The starting design is a 69-residue minibinder built from a helix and four strands. Its target is an ester cyclase from Microbacteriaceae, or possibly one domain of that protein. At the outset, the modelling cannot place the binder on the target with any confidence.

Target sequence: MVQTQIHPPALRIMERMLTEGFAAGRTEVVDELCSPDIVEHQFDLAGTGAEALGKLKACMTAVHAAFPDLRFTVEDWTQTGDHDDAAPTIWVRARGAGTNTGPFLGAPTGLPVQFTVFDVARIEEGRIVEHWGVPDRFEVLVRTGRVAAGPR

Starting binder sequence: MRAFYFGDAPSPEEAVAEPRAILEQNGLKPKVETRTFPLPDGGRFVIYRLRFDNDDGRVIDVYLAFRVP

Every structure here is computed, and every gain, loss or unchanged result is an estimate rather than a measurement. Each design is made from, and compared with, the best one so far, called the working design. All changes are to the binder.

The first design changes R to E at position 49, in the third strand, and R to M at position 67, in the fourth. Predicted affinity stays about the same. One positive charge is reversed and another gives way to a hydrophobic side chain, but the binder has no reliable placement before or after, so there are no contacts to interpret. The starting sequence remains the working design.

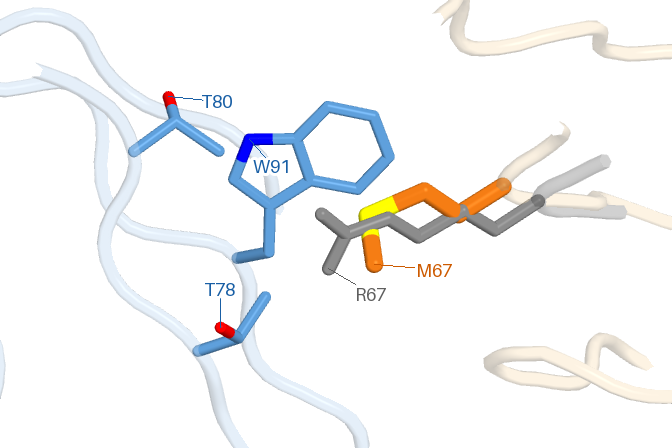
R to M at position 67 near target T78, T80 and W91, with the old side chain gray, the new one orange and the target's residues blue. Each close-up shows one of several predicted models, with close polar atoms joined by dashes; some don't hold up in repeat predictions, and the text doesn't count them.

The next design changes P to R at position 19, in the helix, and the modelled interaction gets stronger. The binder now settles into a defined position, with R19 forming a salt bridge to target D136 and resting against target F138. Arginine suits such a spot because its long stem can lie on an aromatic ring while its charged tip reaches an acid. Removing proline, which tends to disrupt helices, may help too. R19 is carried forward.

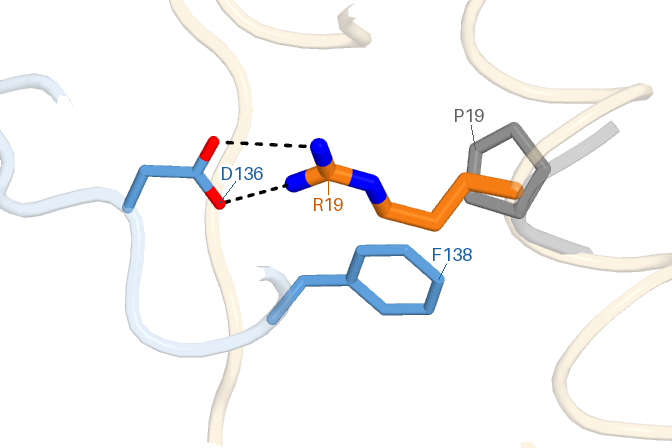
P to R at position 19, with target D136 and F138.

Changing A to M at position 3, in the loop at the start of the chain, leaves predicted affinity essentially level. Neither residue makes a lasting contact with the target, so the longer side chain apparently finds nothing to hold. The working design keeps A3.

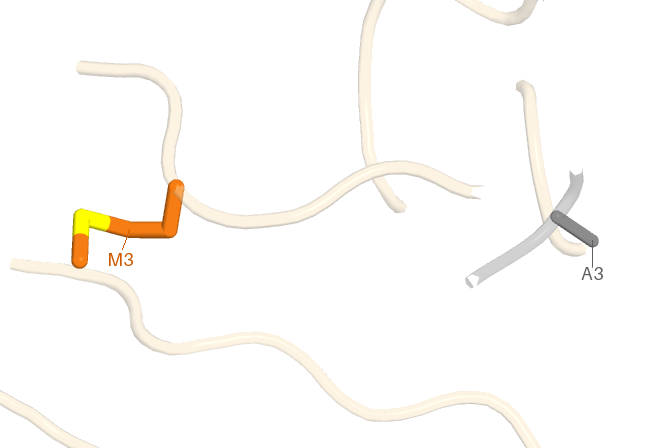
A to M at position 3, with the old binder laid onto the new pose and no target residue close enough to be drawn.

Another design pairs L to A at position 39, in the second strand, with Y to V at position 63, in the fourth. The modelled interaction is about as strong as before. L39 lies against target W91 and W132, and alanine gives up those contacts. V63 reaches target F43 and V134 just as tyrosine does, although binder V62 loses touch with target R137. This suggests that neither the leucine nor the tyrosine ring is essential in this setting. Neither change is kept.

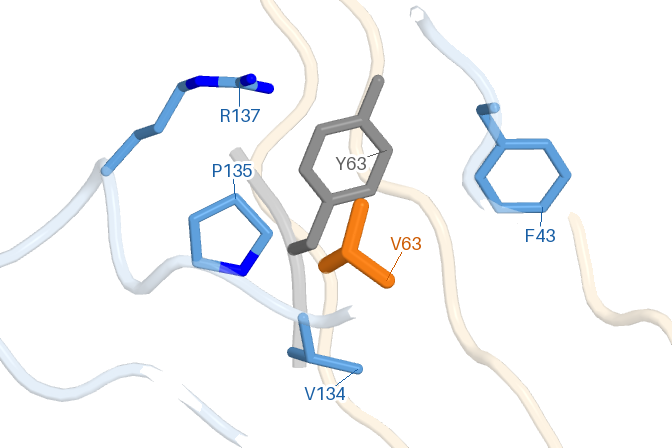
Y to V at position 63, with target F43, V134, P135 and R137.

With D to Q at position 61, in the fourth strand, predicted affinity holds steady. Both residues hydrogen-bond to target R137 through their backbone, and glutamine adds a hydrogen bond to target D44. An extra hydrogen bond can be worth little when it merely replaces one to water, which may be the case here. D61 stays.

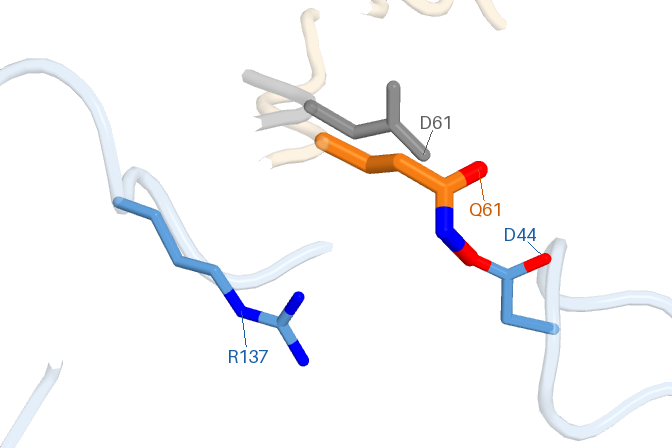
D to Q at position 61, with target D44 and R137.

The following design combines F to Y at position 6, R to F at position 19 and P to I at position 38. Predicted affinity is lower, and the binder's placement becomes uncertain again. In the working design, F6 in the first strand sits against target F118, R19 engages target D136 and F138, and P38 in the second strand grazes target W132. Losing the salt bridge is a plausible cause, but the effects of these changes cannot be separated. All are discarded.

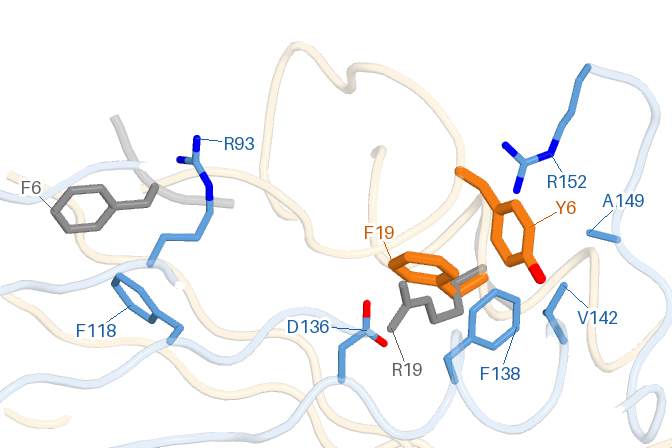
F to Y at position 6 and R to F at position 19, with the variant laid onto the earlier pose and target residues including F118, D136 and F138.

Next come Y to S at position 5, F to L at position 45 and Y to E at position 63, all in strands. Together they make the modelled interaction stronger. E63 keeps tyrosine's contact with target F43 and gains a salt bridge to target R137, though it also comes close to the like charge of target D44. L45 stays against target W91 and W132 and meets F118 in place of V120. Position 5 remains marginal, skimming target T116 and D136 instead of F118.

Elsewhere, binder M1 picks up target F118, and binder F6 picks up target F138 and E139. The new salt bridge is an attractive explanation, but the gain belongs to the group, and all three changes enter the working design.

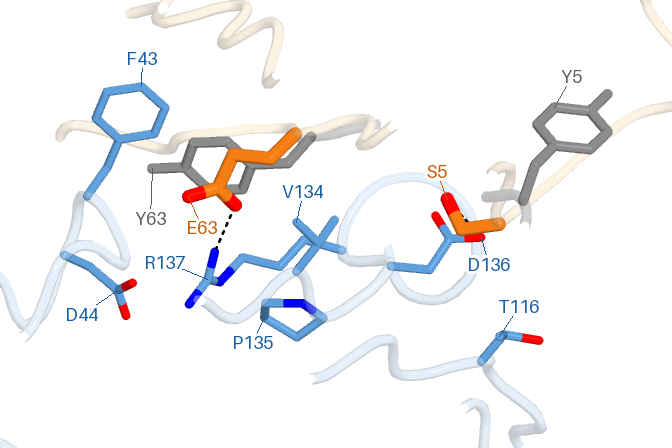
Y to E at position 63 and Y to S at position 5, with target residues including F43, D44, T116, D136 and R137.

Two loop changes follow, G to P at position 7 and D to N at position 41. Predicted affinity is higher. Position 7 has no lasting target contact either way, though proline could stiffen the loop. D41 rests on target T80 and hydrogen-bonds to W91, whereas N41 only brushes target T80, G81 and D85. Shedding a negative charge near D85 may be useful.

The binder's first strand also shifts its contacts. F4 gains target W91, and F6 gains T116 and F118 while leaving F138; binder M1 releases W91 and F118. This repacking may contribute, and neither change can be credited alone. Both are kept.

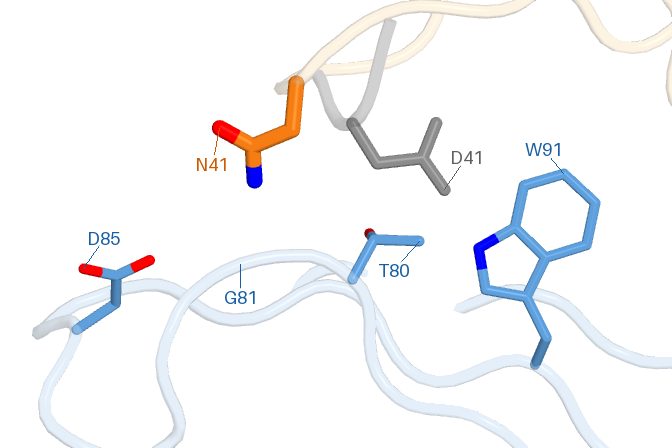
D to N at position 41, with target T80, G81, D85 and W91.

Changing only F to Y at position 6 makes the modelled interaction weaker. F6 nestles among target T116, F118, V134 and D136, and tyrosine retains just F118. Binder N41 gains contact with target T80, without making up the difference. Tyrosine differs only by a hydroxyl, so the site probably lacks room for that group or a suitable partner for it. The working design keeps F6.

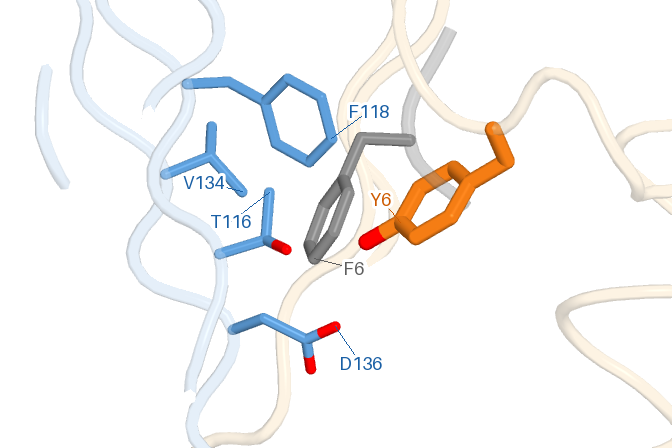
F to Y at position 6, with target T116, F118, V134 and D136.

The next design carries E to A at position 33, L to A at position 64 and R to K at position 67. Predicted affinity comes out lower. E33, in the second strand, loses a glancing contact with target F43, while position 64, in the fourth, barely reaches target V134 with either residue. R67 lies on target W91, but K67 does not, perhaps because lysine lacks arginine's flat tip for stacking on a ring. Binder F6 also slips from target T116 and V134, while binder L23 gains V147. Any of the changes could be responsible, and none is retained.

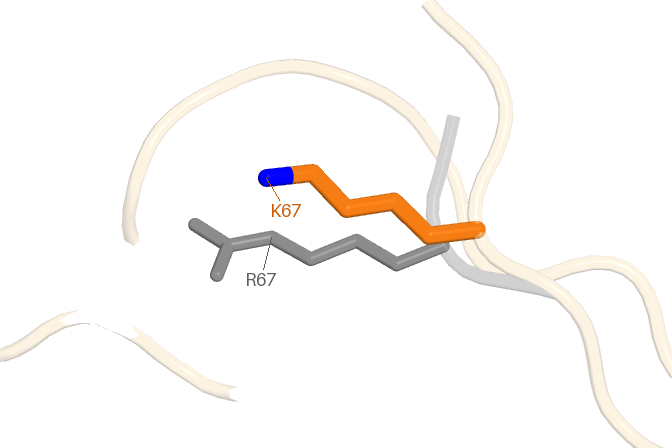
R to K at position 67, with the old binder laid onto the new pose and no target residue close enough to be drawn.

When E to I at position 63 is combined with R to N at position 67, the modelled interaction gets much weaker. I63 still touches target F43 and V134, and N67 still touches target W91, but the salt bridge to target R137 is gone. Binder F6 and I47 both lose target V134, and binder R58 loses L105. Even with the repulsion from target D44 removed, hydrophobic contact at position 63 seems a poor substitute for the charge pair, although N67 may share the blame. The working design is unchanged.

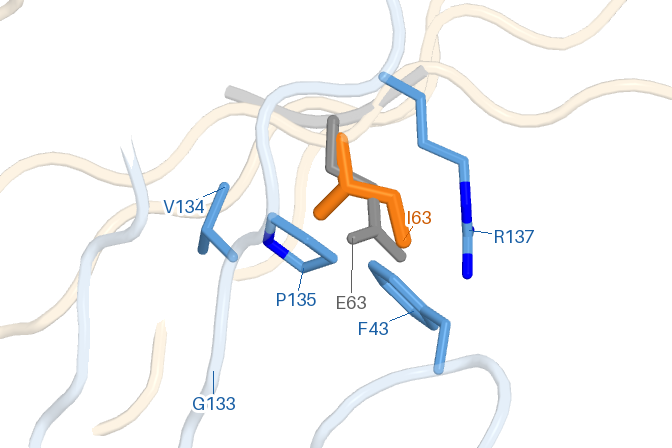
E to I at position 63, with target F43, G133, V134, P135 and R137.

A single change in the helix, N to K at position 26, leaves predicted affinity far lower. N26 fits against target V147 and A148 and hydrogen-bonds to the backbone of A148. Lysine keeps only the V147 contact, and binder I22 loses target A149. New contacts from binder L23 to target V147 and from binder N41 to target T80 do not compensate. The short, neutral amide appears well matched to this loop near the end of the target chain, so N26 stays.

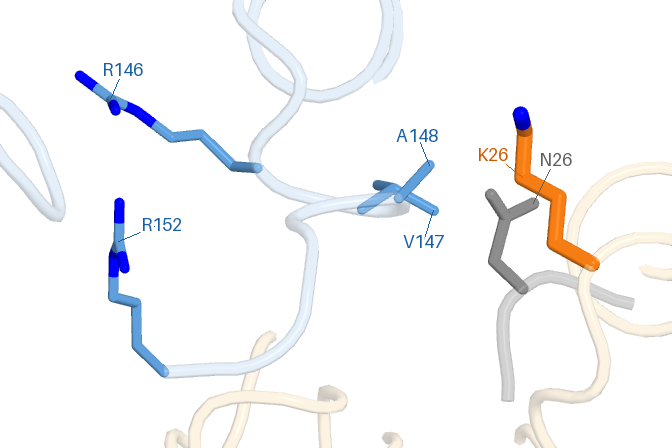
N to K at position 26, with target R146, V147, A148 and R152.

Another design brings together R to V at position 19, N to D at position 26 and D to Y at position 55. The modelled interaction weakens sharply, and no dependable placement remains. Valine cannot form R19's salt bridge to target D136. Aspartate resembles asparagine in shape, but its side chain cannot donate a hydrogen bond to the backbone of target A148. D55 lies in a loop with no lasting target contact, making the helix changes the likelier causes. The whole set is dropped.

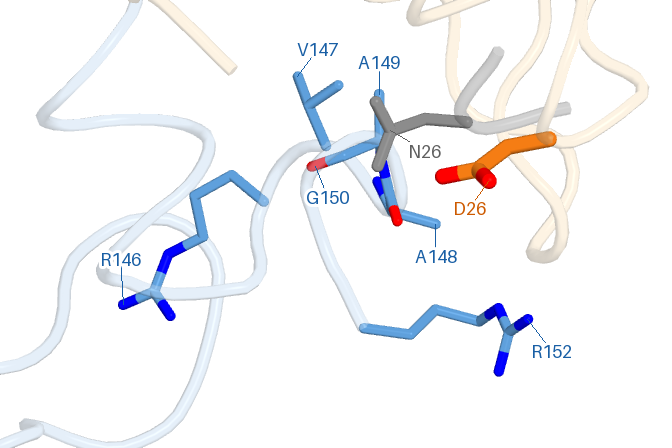
N to D at position 26, with target residues including R146, V147, A148 and A149.

With D to T at position 53, in the third strand, predicted affinity is higher. Neither residue holds a steady contact with the target, so the contacts do not explain the gain. Threonine generally suits strands better than aspartate and might steady the binder's fold. T53 joins the working design.

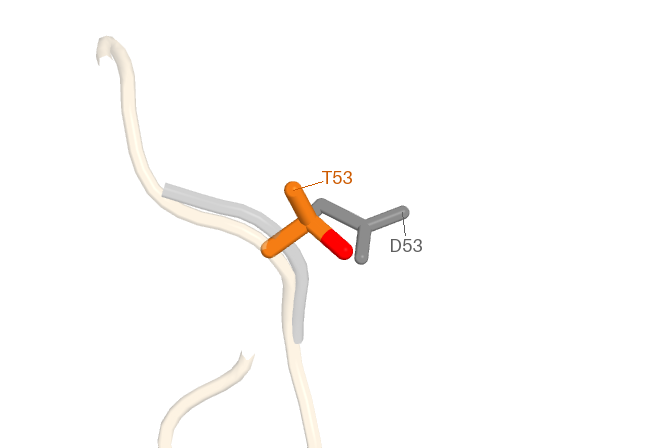
D to T at position 53, with no target residue close enough to be drawn.

Changing R to F at position 19, this time alone, gives a much weaker modelled interaction. Phenylalanine still lies against target F138 but cannot pair with D136. Farther away, binder F4 loses target D76, W77 and W91, while binder R35 gains a hydrogen bond to the backbone of target H41. Covering F138 is evidently not enough, and arginine's charge may help set how the whole binder sits. R19 is retained.

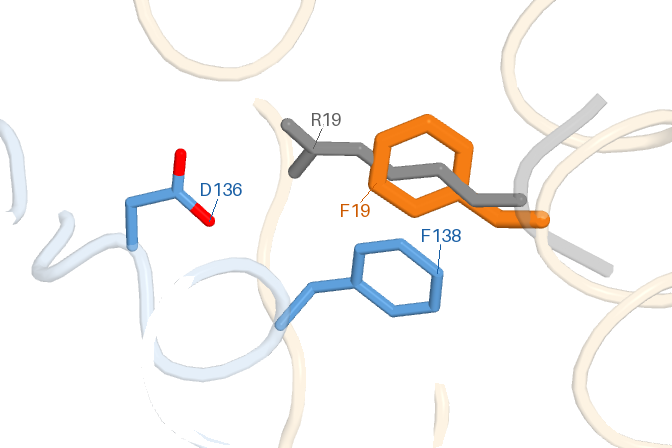
R to F at position 19, with target D136 and F138.

A further design joins A to M at position 3 with L to Q at position 39, and the modelled interaction gets stronger. M3 again has no lasting target contact, and Q39 rests on target W91 as leucine does. The new contact lies elsewhere, between binder R2 and target T78. M3 alone made no clear difference earlier, which points tentatively to Q39, but that was in a different working design. Both changes are kept.

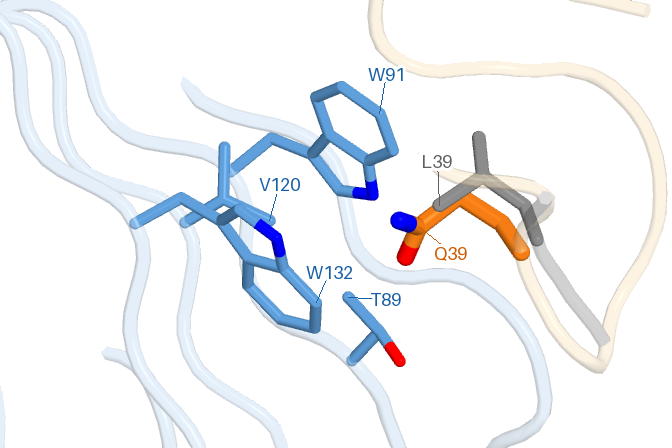
L to Q at position 39, with target T89, W91, V120 and W132.

This last design is the best overall, with far higher predicted affinity than the start and a confidently modelled interface. It carries the substitutions M3, S5, P7, R19, Q39, N41, L45, T53 and E63.

Final binder sequence: MRMFSFPDAPSPEEAVAERRAILEQNGLKPKVETRTFPQPNGGRLVIYRLRFTNDDGRVIDVELAFRVP

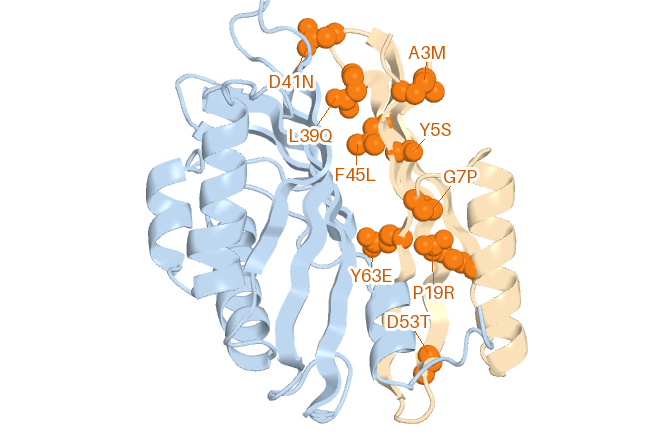
The final complex, with the target pale blue, the binder pale orange and the side chains that differ from the start as orange spheres.

Against this target, the predictions favor a binder whose strands cover a broad, largely hydrophobic surface formed by target F43, W91, F118, W132 and V134. Binder F4, F6, F37, L45, I47 and A65 supply the nonpolar side chains, with phenylalanine preferred to tyrosine at position 6. Binder I22, L23 and V62 gather around target F138.

Around that surface, the predictions favor specific polar partners. Binder N26 hydrogen-bonds to the backbone of target A148, E63 pairs with target R137, and R2 pairs with target D76. R67 lies on target W91, although its value is never isolated. Arginine is the best residue tried at position 19, near target D136 and F138, even though the final model shows only its contact with F138.

The changes to avoid, by these estimates, are an aromatic ring at position 19, lysine at position 26 and an added hydroxyl at position 6. Valine at 19, aspartate at 26 and removal of the acid at 63 also look unfavorable, though the evidence comes only from combined changes.